# Changing a nanobody against an OmpR/PhoB-type domain

The target was an OmpR/PhoB-type domain-containing protein from a Chloroflexota bacterium.

Target sequence: MAKRKTPQTRRKRKAKRLQAGGISLDLENRCVTKGKVTVRLTPKECALLQTFMKNGGAVLTRKFLMKEVWDTDWTEDTRTLDVHVRWLREKIEDNPSKPVYLRTVRGVGYRFEVPG

Starting nanobody, numbered sequentially rather than by an antibody scheme: QVQLAESGGGLVQPGGSLRLSCSASGGDFDNMDFGWYRQAPGKQRELVASIADARLNETNYADSVKGRFTISRDNVEKRVYLEMNNLKPEDTAVYYCNAISREGQYWGQGTQVTVSS

Predicted starting complex, target first:
């Protein structure tokens, strides 16, 4: 007598999301939603935005961001950070030249804030 | 997949001029940020000049080269230039073209610039 095989149950994990001030970051699919618009992020853009959103309100130094996202202690040149912040602003700011989420802290680094 | 090739280096007397060229292939040139770096023997590689993607009109220079060097890009020919004027012995170095794209960061193999009498 053959024993009836139990159906295979597929385990599904919830997509990890971060939300702040009308911005929703989907870490599994690497996309960000603001209002009705969803855009894809590169792995570095996603990691950078995640780092900012996890540390909302805190001033993050260039050294910290380079280590956290690029895994490097070499901070004589942090230009790739500045370029990626610019690219993130293009995706999440209403006006990238007048950012309200991703703000520069001159001489130190950057800060993520929820406007209003 | 981005490939960068530098040219235009050489030997020049103090006060002289050189024009470095970097050809770029295999990427989305208009959406890349470019830079020129240099490395003298025994020193760390340093940024000399950078130029933003084609949409922005933004350049930056190291203090040591401001007023003497000019970075530019030709988006039709897919080239980046460094015009170097009033060259000094301390400008002697290997000069590297650099590109930052959304896929990664890329380097050329370098071109030697020697400023000597």

Every structure here was computed, so each effect on binding is a prediction rather than a measurement.

1. The predicted affinity conferred by N31G roughly equaled that of the starting design, which stayed in place. In the binder's CDR1 loop, asparagine only grazed target W87, and glycine did the same, so the side chain appeared to contribute little.

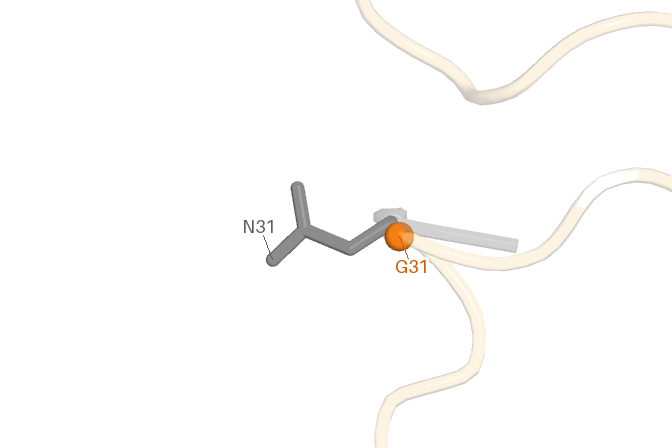
N31G, with no target residue near enough to draw; close-ups show old side chains in gray, new ones in orange and target residues in blue. Only one of the repeated predictions is pictured each time, with dashes for its possible hydrogen bonds; the text follows the consensus of the predictions, so the two can differ.

2. Against the starting design, the I100N and R102T variant lost heavily on predicted affinity. In CDR3, I100 had rested against target R79, T80, V83 and W87, while R102 had touched target T42 and W87 and formed salt bridges with E45 and E90. The variant could not be placed reliably, plausibly because it gave up a hydrophobic anchor and a positive charge together.

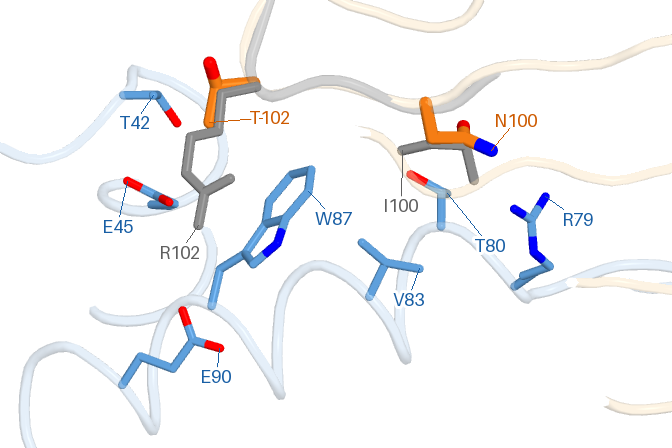
I100N and R102T laid onto the earlier pose, with target E45, V83, W87 and E90.

3. One change was made to the binder, N31Q, and predicted binding stayed about the same. The longer amide brushed target W87 just as asparagine had and found no new partner. The starting design was retained.

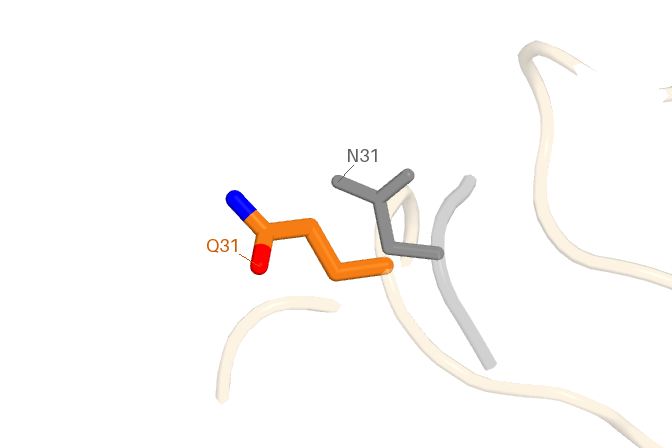
N31Q, with no target residue close enough to show.

4. The predicted affinity conferred by F34D, G35A, L56Y and S101A exceeded that of the starting design, and all four were carried forward. In CDR2, Y56 kept leucine's contact with target R86 and reached E90, adding packing and a hydrogen bond that a leucine side chain cannot make. Target R79 gained packing from binder A35, a salt bridge from D33 and a hydrogen bond from Y37, but lost its backbone hydrogen bond with binder position 34 and its packing with S50. Binder position 101 remained peripheral. No single change could be credited.

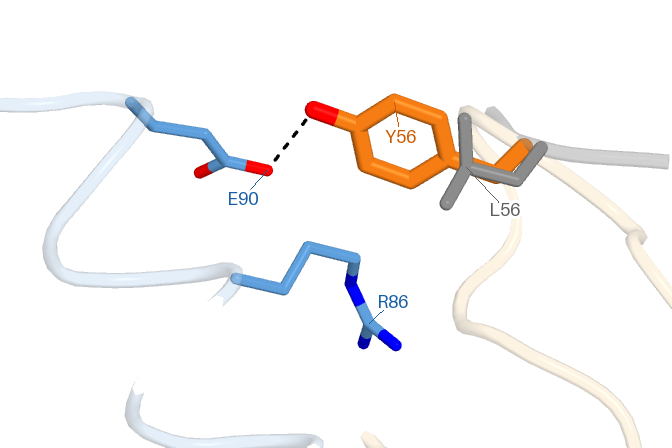
L56Y beside target R86 and E90.

5. Against the best design so far, the D33R, S50W, I100Y and Q105L variant lost badly on modeled affinity. It had no dependable pose. Binder D33 had paired with target R79 and R86, so an arginine there probably faced repulsion. The larger rings at binder positions 50 and 100 may also have crowded target R79, while binder Q105 had had little contact to lose.

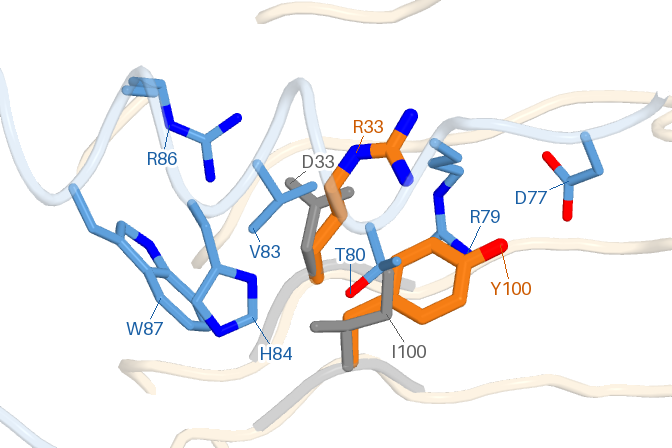
I100Y and D33R overlaid on the earlier pose, with target R79, V83, R86 and W87.

6. Two changes were made, D33Y and S50G, and predicted binding improved. Both were kept. Binder position 33 gave up two salt bridges and a backbone hydrogen bond, but its new ring lay against target V83, R86 and W87 and the residue hydrogen-bonded to R86. G50, like serine, hardly met the target, though its small size may have let CDR2 settle differently. Binder D34 and I51 gained backbone hydrogen bonds to target R79, and binder E58 gained a salt bridge to target R86. In exchange, binder Y37 and N98 lost their hydrogen bonds to target R79, and Y56 its packing against target E90.

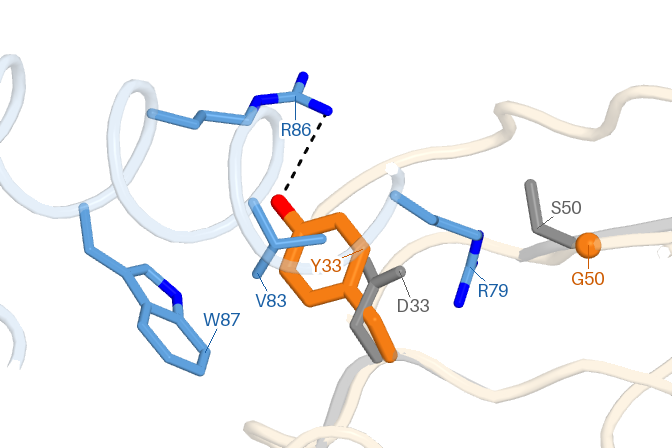
D33Y and S50G with target R79, V83, R86 and W87.

7. The computed affinity conferred by N31P, Y33F, I51E and Y56E fell far below that of the best design so far. No trustworthy pose emerged. Phenylalanine lacked the hydroxyl of Y33, which had hydrogen-bonded to target R86, and glutamate at binder position 56 would have put a negative charge near target E90. Charging the hydrophobic position 51 may also have disturbed the nanobody's fold.

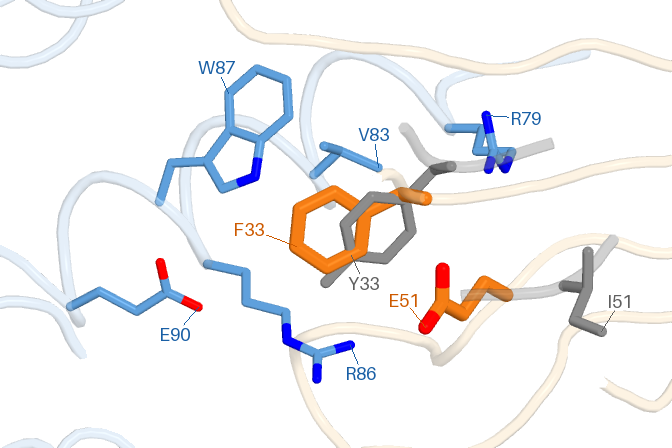
Y33F and I51E with target R79, V83, R86, W87 and E90.

8. Against the best design so far, the N31Y, A35Q, E58Y and I100Q variant lost by a wide margin on predicted affinity. Its placement was uncertain. Binder positions 31 and 35 had made only glancing contacts, whereas E58Y removed the charge paired with target R86 and I100Q put a polar amide where isoleucine had met target V83 and W87. Either could have been costly.

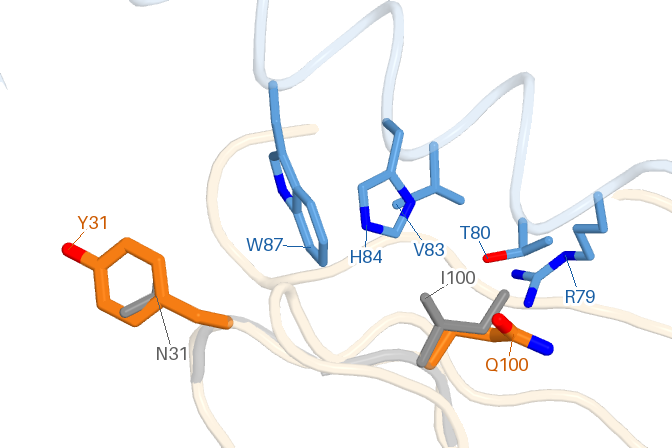
I100Q and N31Y laid onto the earlier pose, with target R79, T80, V83 and W87.

9. The binder received Y56R, E58Y, A101V and R102Y, and predicted binding declined sharply. The modeling found no convincing arrangement. The old residues had supplied a hydrogen bond to target E90 and salt bridges to target R86, E45 and E90, suggesting that too much polar pairing was disturbed at once.

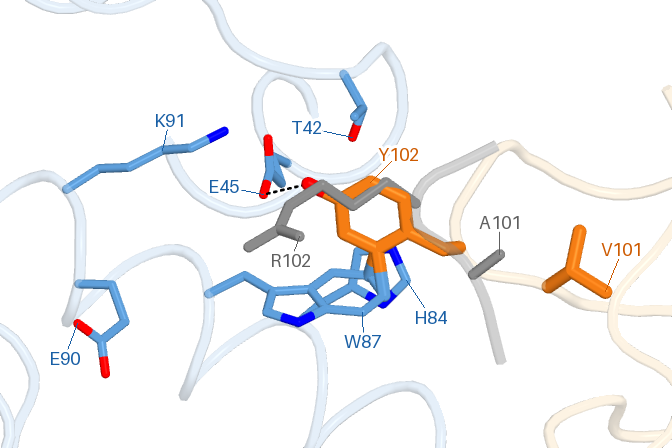
R102Y and A101V with target T42, E45, W87 and E90.

10. The expected affinity conferred by D34F, I51V, Y56V and N98T trailed far behind that of the best design so far. The pose was unresolved. Valine at binder position 56 could not supply tyrosine's reach or hydroxyl toward target E90, and the other three changes all bordered target R79. Phenylalanine at binder position 34 had been compatible with the starting interface, so it was not an obvious culprit alone.

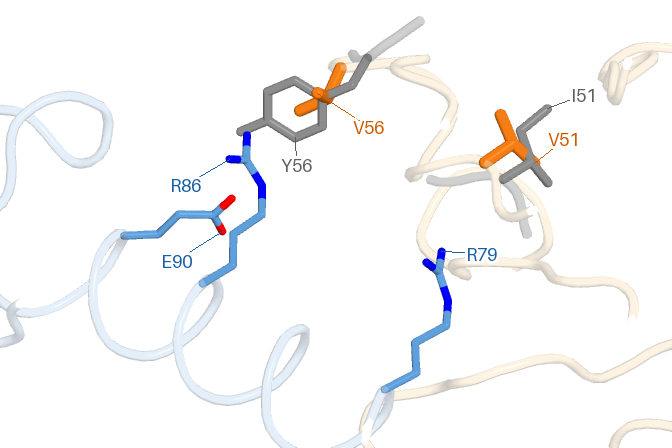
Y56V and I51V with target R79, R86 and E90.

11. Against the best design so far, the N31G variant won on predicted affinity and was carried forward. This change had been neutral in the starting design, and again both residues merely skimmed target W87, so the contacts did not explain the gain. Glycine's backbone freedom may have mattered more once the neighboring CDR1 residues had changed.

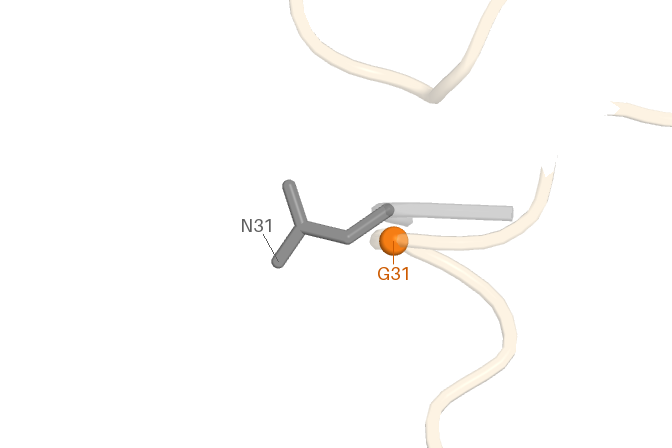
N31G, with no target residue within drawing distance.

12. Two starting residues were restored through G50S and Y56L, and predicted binding declined. Leucine still lay against target R86 but lost the hydrogen bond to E90. Serine made little contact itself, yet binder I51 lost its backbone hydrogen bond to target R79, and I100 its packing against target W87. A regained bond from binder N98 to target R79 apparently did not compensate.

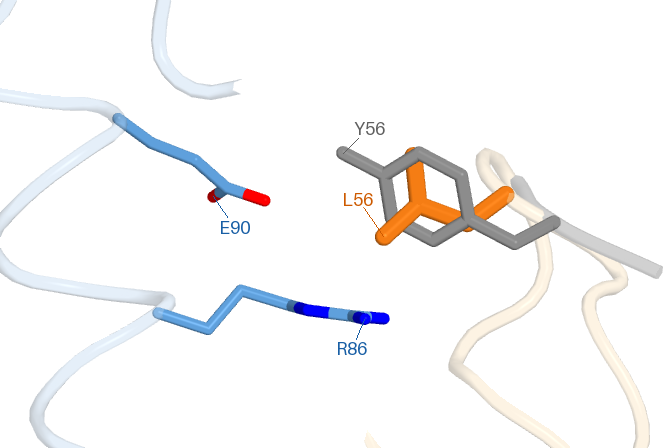
Y56L beside target R86 and E90.

13. The modeled affinity conferred by Y33W, D34E, R55W and Y56F was far below that of the best design so far. W33 and F56 preserved the packing but lost their hydrogen bonds to target R86 and E90, respectively. W55 gave up the salt bridge to target E90 and found no stable contact. E34 kept its backbone bond to target R79, while binder I51 lost its own. Aromatic packing alone appeared insufficient on this charged surface.

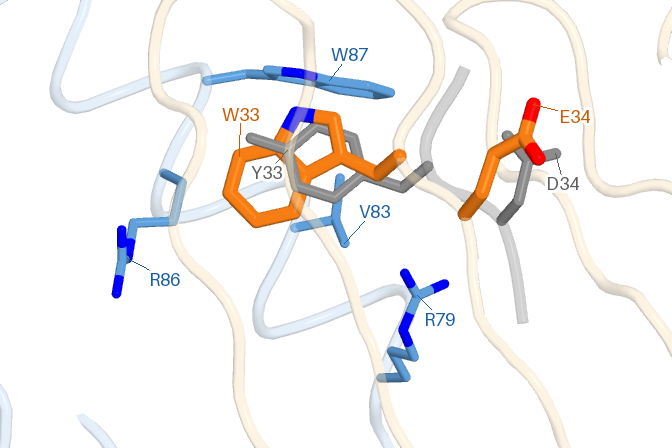
Y33W and D34E with target R79, V83, R86 and W87.

14. Against the best design so far, the G31R and Y56L variant lost on computed affinity. R31 only brushed target W87 and E90, forming no salt bridge. L56 again kept the contact with target R86 without bonding to E90. That repeated loss suggested a role for the tyrosine hydroxyl, although removing the binder's G31 may have contributed too.

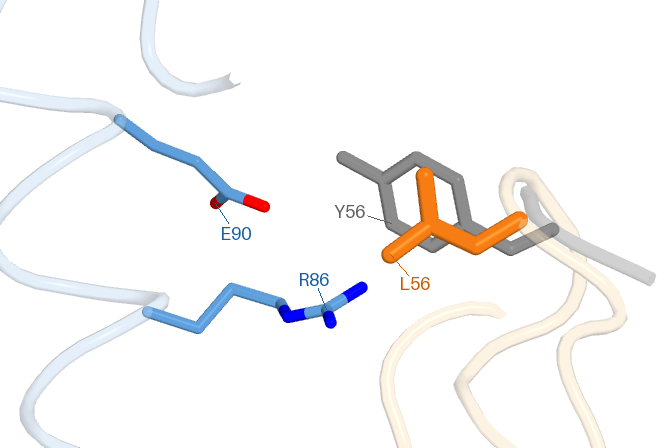
Y56L with target R86 and E90.

15. Four changes were made, Y33E, A52Q, Y56H and I100Q, and predicted binding dropped steeply. E33 formed salt bridges with target R79 and R86, but binder E58 lost its bridge to the latter, and H56 scarcely reached target E90. Q100 hydrogen-bonded to target T80 while losing the packing against R79 and W87. Binder Q52 and A35 gained packing against target R86 and R79, respectively. The new contacts seemed a poor trade for those of two tyrosines and an isoleucine.

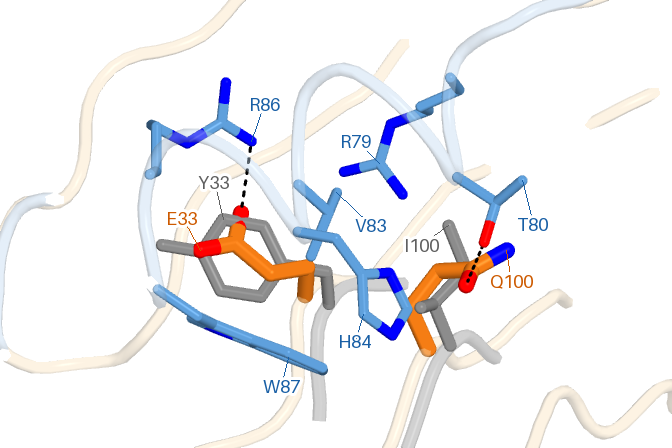
I100Q and Y33E with target R79, T80, V83, R86 and W87.

16. The predicted affinity conferred by Y33S and R102S fell far short of that of the best design so far. No reliable complex was found. Both original side chains had leaned on target W87, and R102 had paired with target E45. Two small, uncharged serines probably could not replace either role.

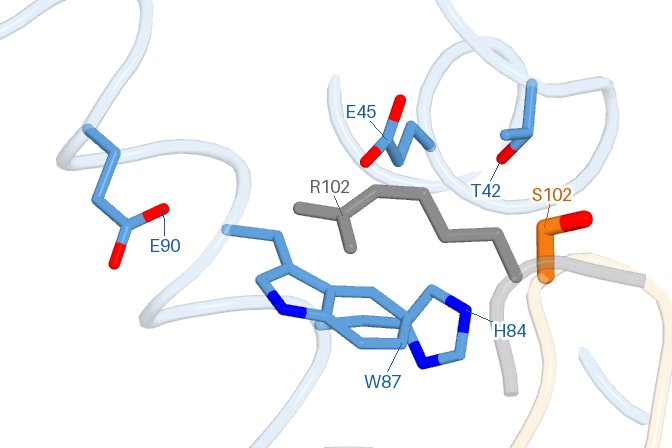
R102S overlaid on the earlier pose, with target T42, E45, W87 and E90.

17. Against the best design so far, the Y33F and G50A variant lost heavily on expected affinity. Removing a hydroxyl and adding a methyl group shifted the pose. F33 lost contact with target W87 and the hydrogen bond to R86, picking up R79 and D82, while A50 pressed against target R79. That arginine gained hydrogen bonds from the binder's F33 backbone and N98 but lost the one from I51. Binder Y56 also lost its hold on target R86 and E90. Either change could have driven the shift.

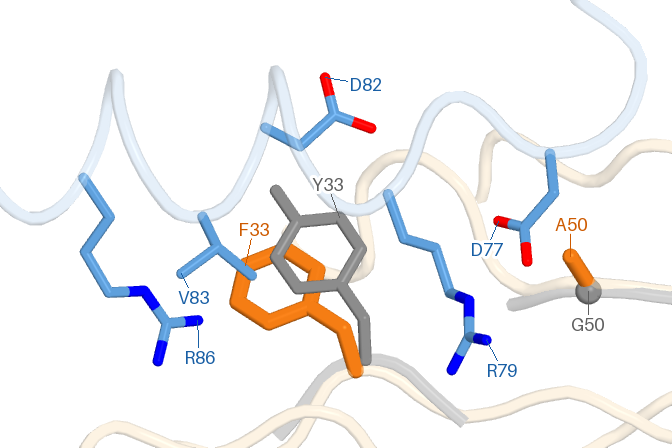
Y33F and G50A, with the old binder laid onto the new pose beside target R79, D82, V83 and R86.

18. A single change was made in CDR2, R55Q, and predicted binding declined. Arginine had formed a salt bridge with target E90, which the shorter, neutral glutamine only grazed. Because nothing else was changed, this was the most direct evidence for the value of that charge pair.

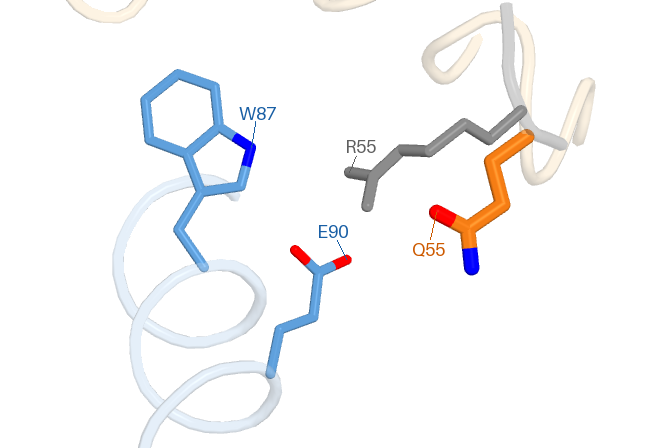
R55Q beside target W87 and E90.

19. The computed affinity conferred by D34G, I51L, I100V and A101R lagged far behind that of the best design so far. The variant had no well-defined pose. D34 and I51 had both bonded to target R79 through backbone contacts, which new side chains could have disturbed indirectly. Valine also shortened the binder's hydrophobic contact at position 100, while R101 added bulk and charge near target W87.

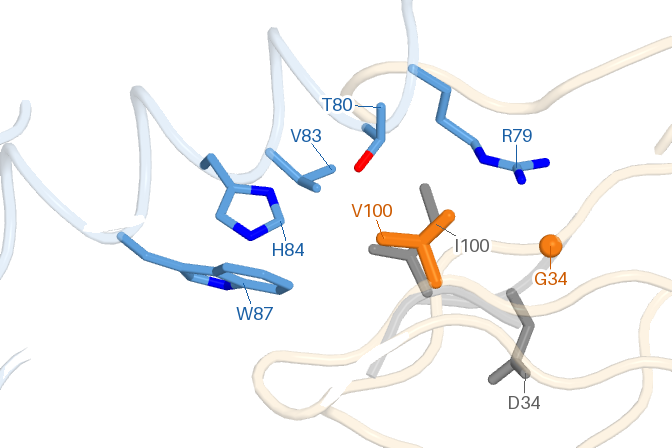
I100V and D34G with target R79, T80, V83 and W87.

The best design overall was variant 11, which carried N31G, D33Y, F34D, G35A, S50G, L56Y and S101A. It was predicted to bind far better than the starting nanobody, and its interface was modeled with confidence.

Final sequence: QVQLAESGGGLVQPGGSLRLSCSASGGDFDGMYDAWYRQAPGKQRELVAGIADARYNETNYADSVKGRFTISRDNVEKRVYLEMNNLKPEDTAVYYCNAIAREGQYWGQGTQVTVSS

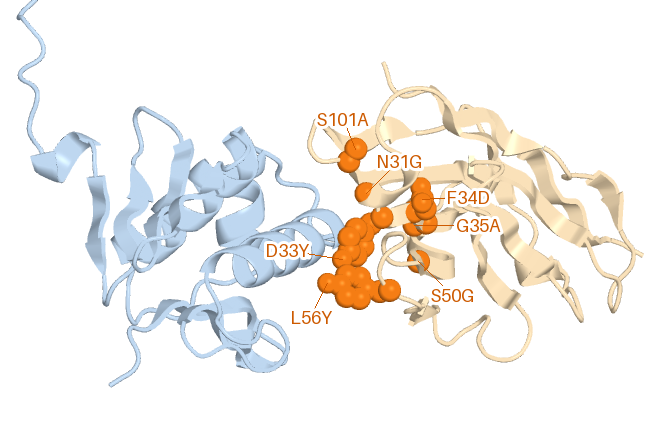
The final complex, with the target in pale blue, the binder in pale orange and side chains that differ from the start as orange spheres.

For this target, the predictions favored a hydrophobic center ringed by matched charges. Binder I100 covered target R79, T80, V83 and W87, and binder Y33 covered target V83, R86 and W87. Tyrosine was preferred at binder positions 33 and 56, apparently because it combined packing with hydrogen bonds to target R86 and E90. Around them, binder R55 paired with target E90, R102 with target E45, and E58 with target R86.

The predictions also favored a close fit around target R79, with backbone hydrogen bonds from binder D34 and I51, packing from framework L47, and a glycine at position 50. Framework Y37 hydrogen-bonded to target D77. Glycine at binder position 31 helped only in the later background.

The changes to avoid, according to these models, were replacing I100 with polar, larger or smaller residues, removing either interface hydroxyl at positions 33 and 56, enlarging G50, and neutralizing R55, E58 or R102. Of these warnings, only the one for R55 rested on an isolated change; the others came from combinations and were less certain.